Biochemist: The target is D-dopachrome decarboxylase from Neoheterodontei, and the binder is an antibody Fv.

Target: MPLCFIYTNLKSECFGEDFEENFISCLADTLSKPKDRITVILNAGSRMTYAGEKQDGVLCQIHSIGVFDQERNPDYFHKLCSWLSAETKLEPSRITLQFIDLPAHMVKKGL

Starting design: VH: QVQLVESGGGVVQPGRSLRLSCAASGFTFSDDFMHWVRQAPGKGLEWVAVIRPGGNIKYYADSVKGRFTISRDNSKNTLYLQMNSLRAEDTAVYYCARESVGRYYSENDGFIWGQGTMVTVSS VL: DIQMTQSPSTLSASVGDRVTITCRASQSVFSFLAWYQQKPGKAPKLLIYKASKLESGVPLRFSGSGSGTEFTLTISSLQPDDFATYYCQQYFSLYTFGQGTKVEIK

Predicted starting complex, target first:
């Protein structure tokens, strides 16, 4: 059950209505997970600073069960960073990905 | 209305240099990616180079790396291509192209093209 | 380095025909694919971007489909103005054009 949080100072007007659906497709392909198990939350227009420098940026945090490890992560970082860079037209250096591995007992969908 | 006008094409001998210019109007030039794309006579389109808005980040096709330099002057709304060590296979129409980095969802991807300028490399 | 292969290279068709052009990528480009039309002596013109989105002012008889490695440009009912060369282009990782598909009068 992958959960993806995107934080960016880019305005919501920079993102098409289909952005979340398109990124879910990228995540499904990259992580080998069903699309209907993936949630993407876009937090556009966030106030962001990096080491005293004002620049556009994206932080993407992905929480998932049992997909992240040292052998698979480099391919994930490459694919997802490339997709976000292609979509936002930001340099890869302006995109930060964080992977959070979850034990299955720490995650439950209600009713 | 976006307009791109290329200039500087001509006939040159192999091994010589040529500089192309592209004058841009009708958009915020300093916000967008700018490209050179070429087309040899009777052949398909070949992407040559891109330069990002700041002018410091550039990428080249393998066929031109080390010989061609893309640059821009945002104060003059002008894109350049410096072509050194020209070869017969560089003979082509060279198109300037704009790729929008627009910050509105309604702005389209894809290139808007100039009319092209012809470069012939011949002895 | 992502290679783009178009099929067919040349296509003969009559006015009113349904025309289909295929583009294959050597690796996934997701939906970062554009289609261009070029007439002799003219610059290319954008038809489709993001694999399926129609550029403003392009006739509705043009449509694009596909994602990943397989893409299709369809002209539902060919018109005289549509005899041209068509190029696909990936813009996922740098930029690569297909070799082109020439649509000719039968």
């Amino acid at each position: 059950m992958p959960l993806c949080f995107i934080y960016t100072n880019l305005k919501s007007e920079c993102f098409g209505e289909d952005f979340e659906e398109n990124f879910i497709s990228c995540l499904a392909d990259t992580l080998s997970k069903p699309k209907d198990r993936i949630t993407v939350i876009l937090n556009a227009g966030s106030r962001m600073t990096y080491a005293g420098e004002k620049q556009d940026g994206v932080l993407c945090q992905i929480h998932s069960i049992g997909v992240f490890d040292q052998e698979r992560n480099p391919d994930y970082f490459h694919k997802l960073c490339s997709w976000l860079s292609a979509e936002t037209k930001l340099e890869p250096s302006r995109i930060t990905l964080q992977f959070i591995d979850l034990p299955a007992h720490m995650v439950k969908k209600g009713l | 209305q976006v307009q791109l006008v290329e200039s500087g094409g001509g006939v040159v001998q192999p091994g010589r240099s040529l500089r192309l210019s592209c004058a841009a109007s009708g958009f915020t030039f300093s916000d967008d990616f700018m490209h050179w794309v070429r087309q040899a006579p009777g052949k398909g389109l070949e992407w040559v180079a891109v330069i990002r808005p700041g002018g410091n980040i550039k990428y080249y096709a393998d066929s031109v790396k080390g010989r061609f330099t893309i640059s821009r002057d945002n104060s003059k709304n002008t894109l350049y291509l410096q072509m050194n060590s020209l070869r017969a296979e560089d003979t082509a129409v060279y198109y300037c192209a704009r790729e929008s980095v627009g910050r509105y969802y309604s702005e389209n991807d894809g290139f808007i093209w100039g009319q092209g300028t012809m470069v012939t490399v011949s002895s | 380095d992502i290679q783009m292969t178009q099929s067919p290279s040349t296509l003969s068709a009559s006015v009113g025909d349904r025309v289909t052009i295929t583009c294959r990528a050597s690796q996934s480009v997701f939906s970062f694919l554009a289609w261009y039309q070029q007439k002799p002596g003219k610059a290319p013109k954008l038809l489709i971007y993001k694999a399926s989105k129609l550029e403003s002012g392009v006739p509705l008889r043009f449509s694009g489909s596909g994602s990943g490695t397989e893409f299709t440009l369809t002209i539902s009912s060919l018109q005289p103005d549509d005899f041209a060369t068509y190029y696909c282009q990936q813009y996922f990782s740098l930029y690569t054009f297909g070799q082109g598909t020439k649509v000719e009068i039968k």

How does the antibody sit?

Structural biologist: Every structure and binding outcome here is a computer prediction, not a measurement. Numbering runs sequentially along each chain; H: and L: mark the antibody's heavy and light chains, and unprefixed residues are the target's.

The light chain covers a helical surface. L:Phe30, L:Phe32 and L:Phe92 gather around Trp83, while L:Lys50 and L:Lys53 form salt bridges with Glu87 and Asp18, respectively. The heavy chain holds a target loop: H:Phe33, H:Val101 and H:Glu99 meet Lys89, and H:Arg52 and H:Ile57 meet Glu91. H:Tyr105 lies along Glu13, Phe15 and Gly16.

Biochemist: How would you characterise the effect of L:Phe30Ile, in CDR-L1?

Structural biologist: Predicted binding suffers badly. The phenylalanine rests against Cys26 and Trp83, whereas with isoleucine the model cannot place the antibody reliably. Isoleucine is hydrophobic too, but shorter and branched, so the ring's reach and flat face probably matter.

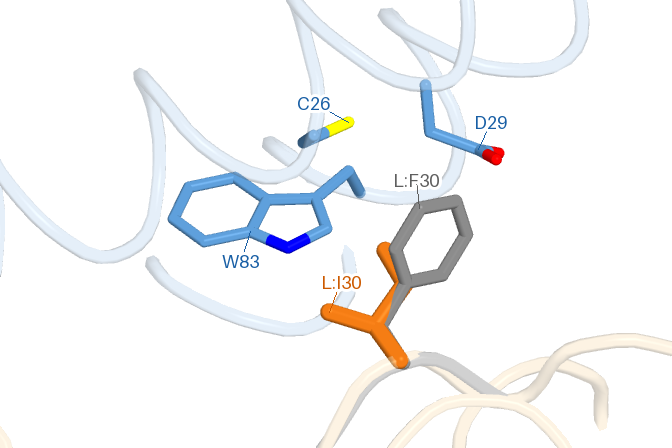
L:Phe30Ile overlaid on the earlier pose, with the old side chain gray, the new one orange, and the target's Cys26, Asp29 and Trp83 blue. Throughout, dashed lines are the polar contacts of just the one model drawn; the text goes by what most predictions agree on, which may be fewer bonds.

Biochemist: I'm tempted to drop H:Tyr105His, in CDR-H3. Would I miss a better binder?

Structural biologist: No, it is predicted to bind about the same. Histidine loses the packing on Phe15 but keeps Gly16 and the hydrogen bond to Glu13. That bond joins two backbones, which may explain why the side chain can vary. The tyrosine stays.

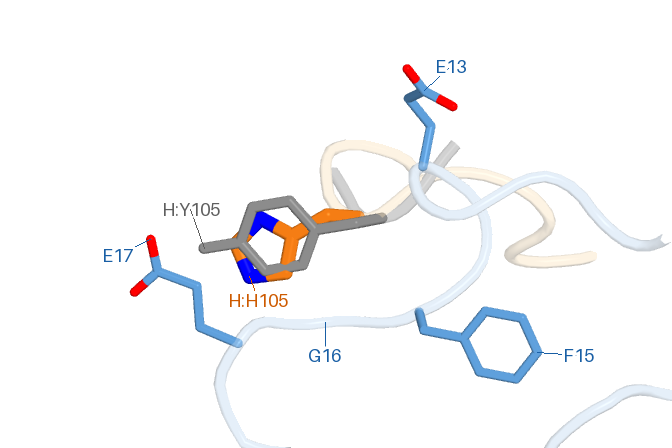
H:Tyr105His beside the target's Glu13, Phe15, Gly16 and Glu17.

Biochemist: Does H:Ser100Leu, in the same loop, favour or disfavour binding?

Structural biologist: The prediction disfavours it. Serine only grazes Lys89, and leucine finds no lasting contact. So small a difference hardly explains the decline, though the extra bulk might disturb its neighbours H:Glu99 and H:Val101, which both engage Lys89.

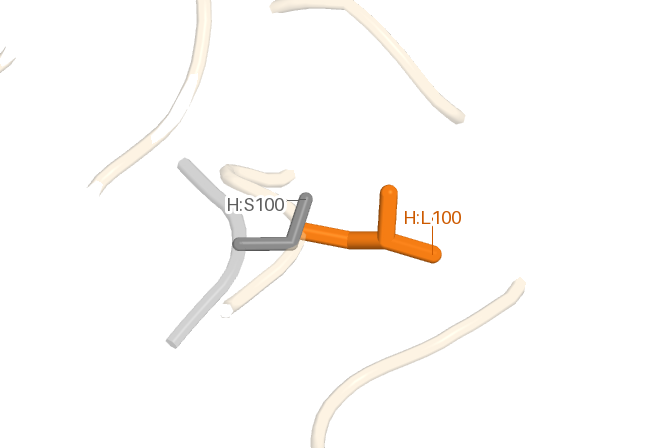
H:Ser100Leu, with no target residue near enough to draw.

Biochemist: With L:Phe92Leu, in CDR-L3, does the antibody become less sticky toward the target?

Structural biologist: No, it is predicted to become stickier. Phenylalanine lies against Ser82 and Trp83, while leucine keeps only Ser82. Losing a contact doesn't explain a gain, but a smaller hydrophobic group may let the surrounding residues settle against the helix more comfortably. This variant becomes the best design so far, and the leucine is carried forward.

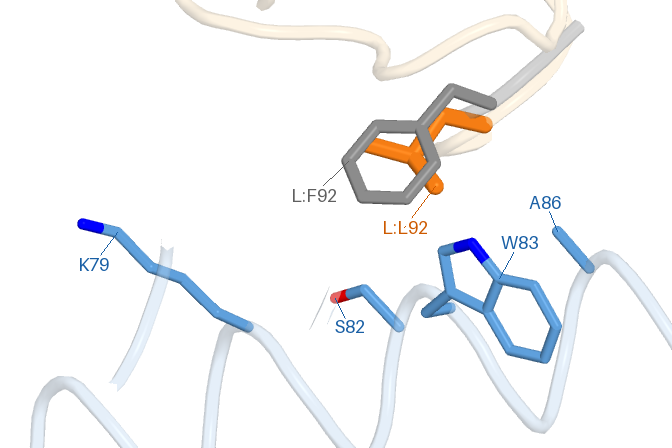
L:Phe92Leu near the target's Lys79, Ser82, Trp83 and Ala86.

Biochemist: On that background, what is the effect of L:Phe30Leu?

Structural biologist: Computed binding falls sharply. Here the phenylalanine touches Lys79 as well as Cys26 and Trp83, and the leucine variant has no dependable docked position. Leucine branches farther from the backbone than isoleucine yet fares similarly, which points to the missing aromatic ring as the likely cause.

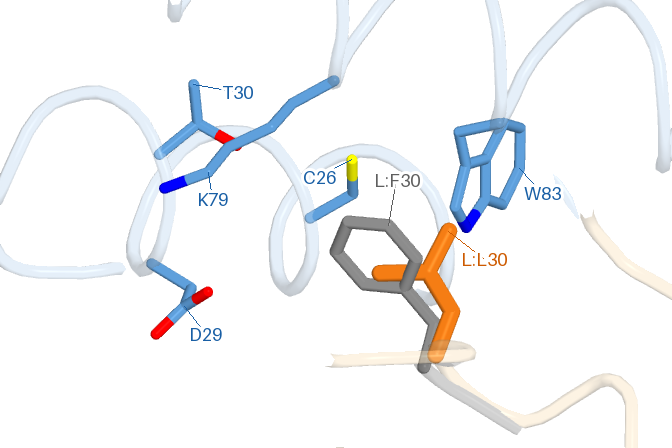
L:Phe30Leu overlaid on the earlier pose, near the target's Cys26, Lys79 and Trp83.

Biochemist: Would I miss a better binder by skipping H:Tyr104Leu, in CDR-H3?

Structural biologist: No, expected binding is about level with the best design so far. Tyrosine and leucine both lean on Glu13, so this contact seems to need neither the ring nor its hydroxyl. The change is not adopted.

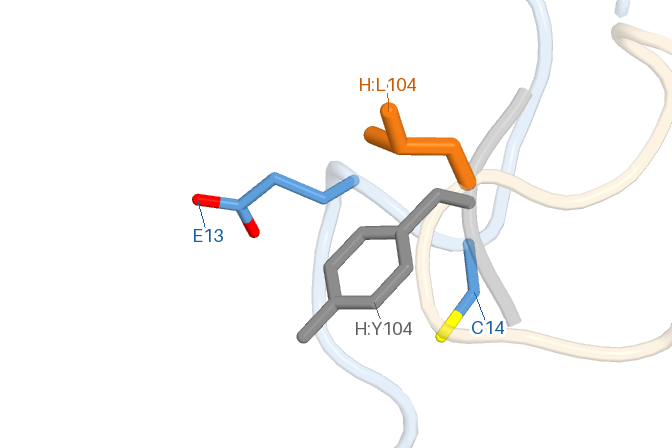
H:Tyr104Leu beside the target's Glu13 and Cys14.

Biochemist: Does H:Phe33Tyr, in CDR-H1, help or hinder binding?

Structural biologist: It hinders binding greatly in the prediction. Phenylalanine packs against Lys89, whose long hydrocarbon stem suits a nonpolar ring. Tyrosine trades that packing for a hydrogen bond to the backbone of Lys89. Perhaps making room for the hydroxyl shifts the ring, costing more than the new bond repays.

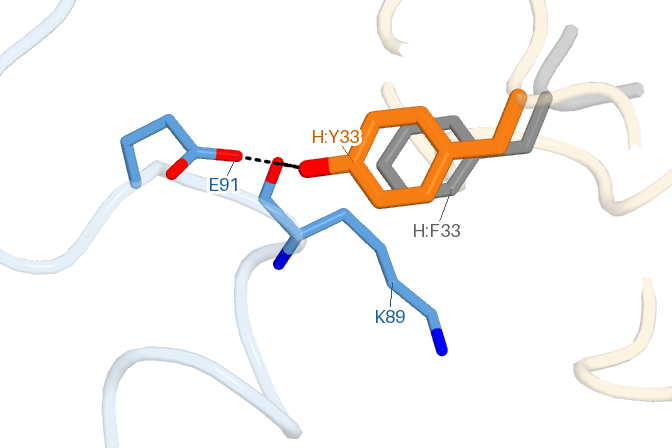
H:Phe33Tyr with the target's Lys89 and Glu91.

Biochemist: And is the antibody less sticky with H:Phe33Gln?

Structural biologist: Yes, far less, as modelled. Glutamine replaces the ring against Lys89 with a flexible polar side chain, and no convincing complex emerges. Both replacements add polarity and both do poorly, suggesting that this position needs a plain nonpolar surface.

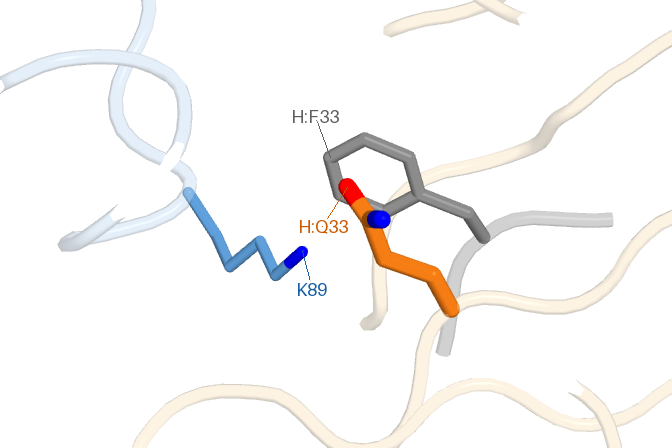
H:Phe33Gln with the target's Lys89.

Biochemist: How would you describe the effect of H:Tyr59Asn, in CDR-H2?

Structural biologist: Predicted binding suffers heavily. In the best design so far, this tyrosine both packs against Glu91 and hydrogen-bonds to it. Asparagine makes no consistent contact with the target. It can form hydrogen bonds, but is probably too short to deliver one here.

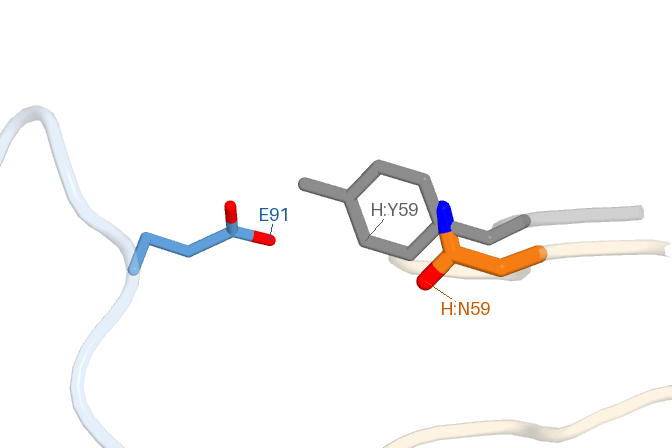
H:Tyr59Asn with the target's Glu91.

Biochemist: If I leave out H:Gly102Ser, in CDR-H3, do I lose a better binder?

Structural biologist: No, the model has it binding much the same. Glycine just brushes Cys14, and serine has no stable contact. The loop apparently accepts a small side chain here without gaining from it, so glycine remains.

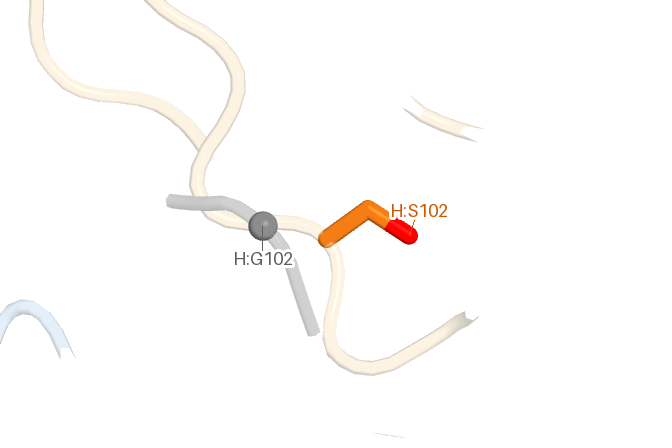
H:Gly102Ser, with no target residue within drawing range.

Biochemist: Does H:Arg52Ser, in CDR-H2, work for or against binding?

Structural biologist: Strongly against, by prediction. The arginine packs on Glu91, forms a salt bridge with it, and donates a hydrogen bond to the backbone of Lys89. With serine, the antibody's placement becomes uncertain. Serine has neither the length nor the charge, so it presumably cannot tie those two loop residues together.

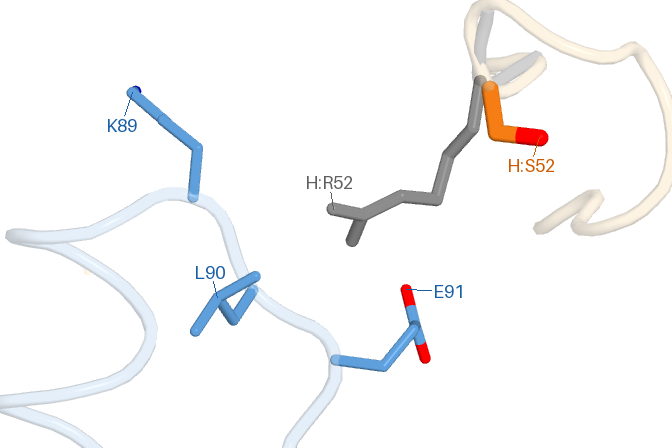
H:Arg52Ser overlaid on the earlier pose, beside the target's Lys89, Leu90 and Glu91.

Biochemist: Does L:Lys50Ser, in CDR-L2, make the antibody less sticky?

Structural biologist: Yes, it is expected to be much less sticky. The lysine pairs with Glu87, and the serine variant yields no trustworthy binding arrangement. A short, neutral side chain would likely leave that acidic group without its partner at the interface.

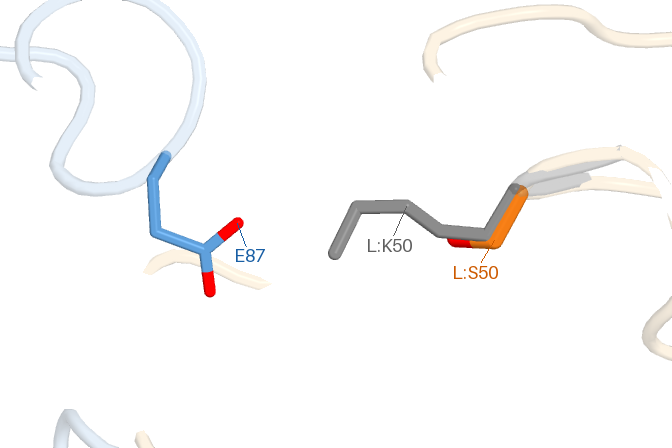
L:Lys50Ser overlaid on the earlier pose, with the target's Glu87.

Biochemist: What effect does H:Tyr104Arg, in CDR-H3, have?

Structural biologist: Predicted binding improves. Tyrosine packs against Glu13, whereas arginine only skims it, so direct contact doesn't account for the gain. A positive charge near that glutamate may help at a distance, although no salt bridge appears. That would fit with uncharged leucine making no difference. Arginine joins L:Leu92 in the best design so far.

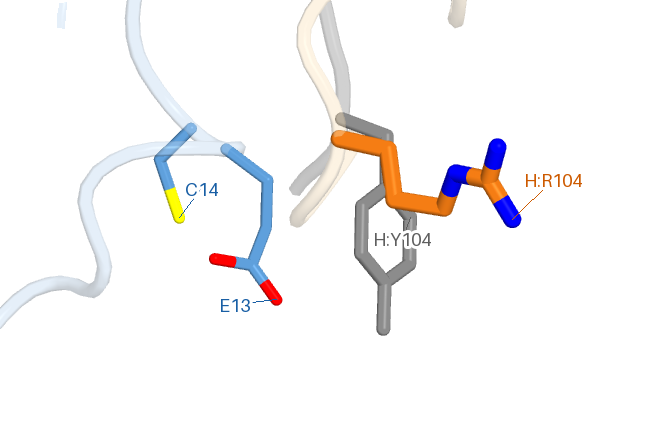
H:Tyr104Arg beside the target's Glu13 and Cys14.

Biochemist: I'm tempted to set aside L:Leu92Phe, which restores the starting residue. Would I miss a better binder?

Structural biologist: No, computed binding declines. Leucine touches only Ser82, while phenylalanine reaches Ser82, Trp83 and Ala86. The preference for leucine therefore holds with either tyrosine or arginine at H:104. Touching more of the target need not mean fitting it better, and the leucine stays.

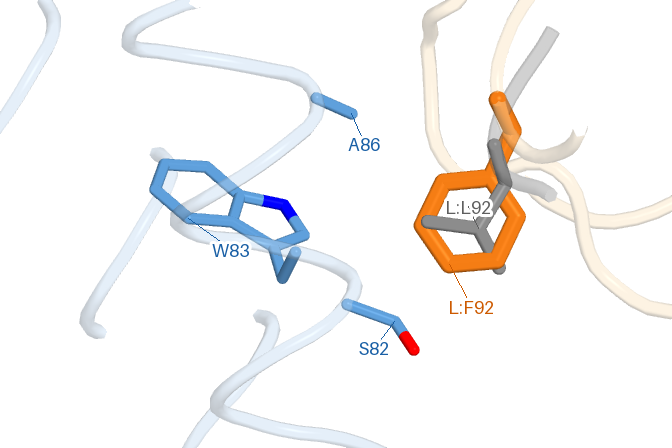
L:Leu92Phe with the target's Ser82, Trp83 and Ala86.

Biochemist: Is H:Arg52Tyr favourable or unfavourable for binding?

Structural biologist: It is predicted to be very unfavourable. Tyrosine still packs on Glu91, but the salt bridge and the hydrogen bond to the Lys89 backbone are gone. Nearby H:Tyr59 also loses its packing on Glu91. Taken with the serine variant, this suggests that bulk cannot replace arginine's charge and hydrogen-bonding tip.

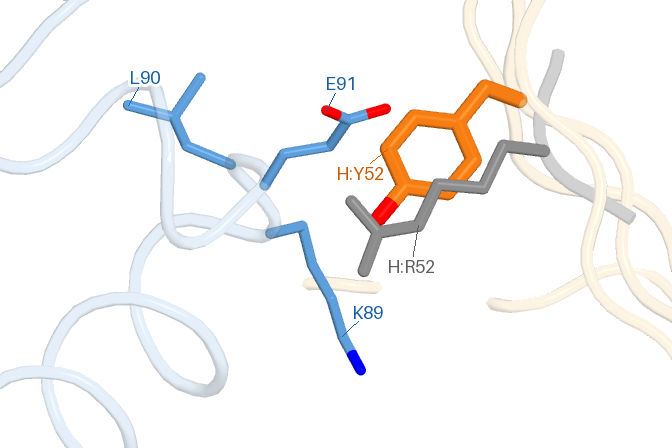
H:Arg52Tyr beside the target's Lys89, Leu90 and Glu91.

Biochemist: Is the antibody any less sticky with L:Phe32Thr, in CDR-L1?

Structural biologist: Yes, the predicted loss is large. The phenylalanine spans Trp83, Ala86 and Glu87 on the target helix, and with threonine the model finds no clear way to dock. A small polar side chain probably cannot cover that broad patch.

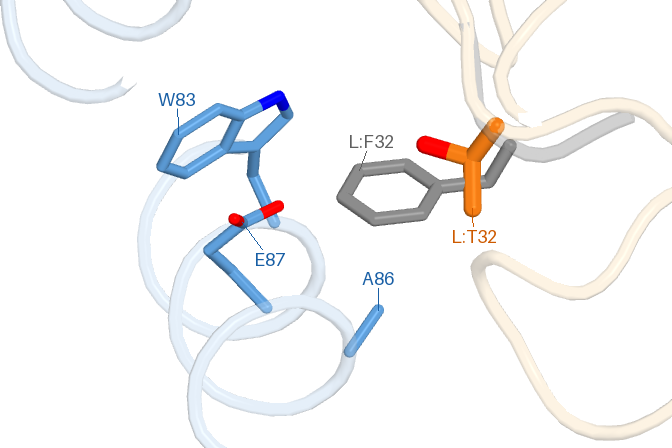
L:Phe32Thr with the target's Trp83, Ala86 and Glu87.

Biochemist: How does L:Phe30Ile affect binding now that L:Leu92 and H:Arg104 are present?

Structural biologist: Modelled binding again suffers severely. Phenylalanine sits against Cys26 and Trp83, and isoleucine once more leaves the complex poorly defined. The changes elsewhere do not appear to relieve the need for this ring.

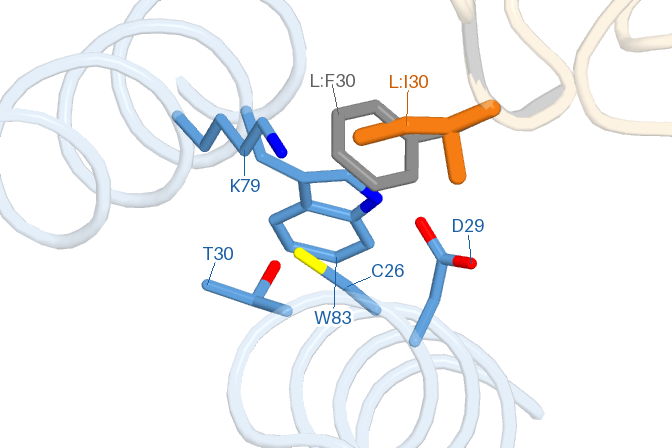
L:Phe30Ile overlaid on the earlier pose, among the target's Cys26, Asp29, Thr30, Lys79 and Trp83.

Biochemist: Which design comes out best overall?

Structural biologist: The one carrying L:Phe92Leu and H:Tyr104Arg. It is predicted to bind far better than the starting design, though confidence in its interface is only moderate.

Final design: VH: QVQLVESGGGVVQPGRSLRLSCAASGFTFSDDFMHWVRQAPGKGLEWVAVIRPGGNIKYYADSVKGRFTISRDNSKNTLYLQMNSLRAEDTAVYYCARESVGRRYSENDGFIWGQGTMVTVSS VL: DIQMTQSPSTLSASVGDRVTITCRASQSVFSFLAWYQQKPGKAPKLLIYKASKLESGVPLRFSGSGSGTEFTLTISSLQPDDFATYYCQQYLSLYTFGQGTKVEIK

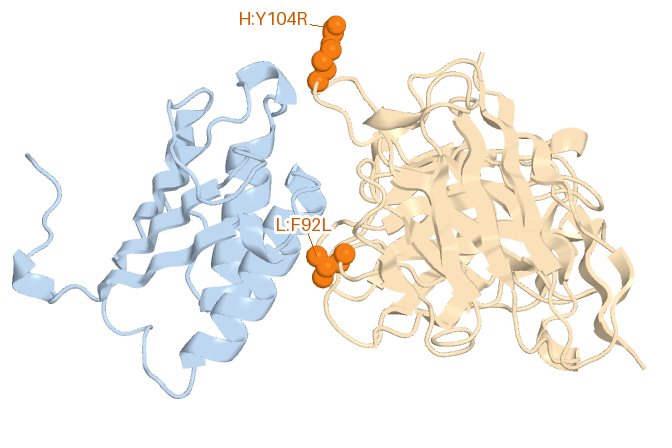
The whole final complex, with the target pale blue, the binder pale orange and the side chains that differ from the start as orange spheres.

Biochemist: So what does this target want from a binder?

Structural biologist: The predictions favour holding two neighbouring patches. On the helical surface, they favour aromatic rings at L:Phe30 and L:Phe32 around Trp83, a positive L:Lys50 opposite Glu87, and the smaller hydrophobic L:Leu92 against Ser82. On the loop, they favour nonpolar H:Phe33 against Lys89, H:Arg52 linking the Lys89 backbone to Glu91, and the long, hydrogen-bonding H:Tyr59 at Glu91. The salt bridges from H:Glu99 to Lys89 and from L:Lys53 to Asp18 persist, but no variant tests them.

CDR-H3 is more tolerant at H:102, H:104 and H:105, with arginine preferred at H:104 near Glu13. The predictions argue against replacing the CDR-L1 rings with smaller side chains, adding polarity at H:33, shortening H:Tyr59, removing the charges at H:52 or L:50, and putting leucine's bulk at H:100 or phenylalanine's at L:92.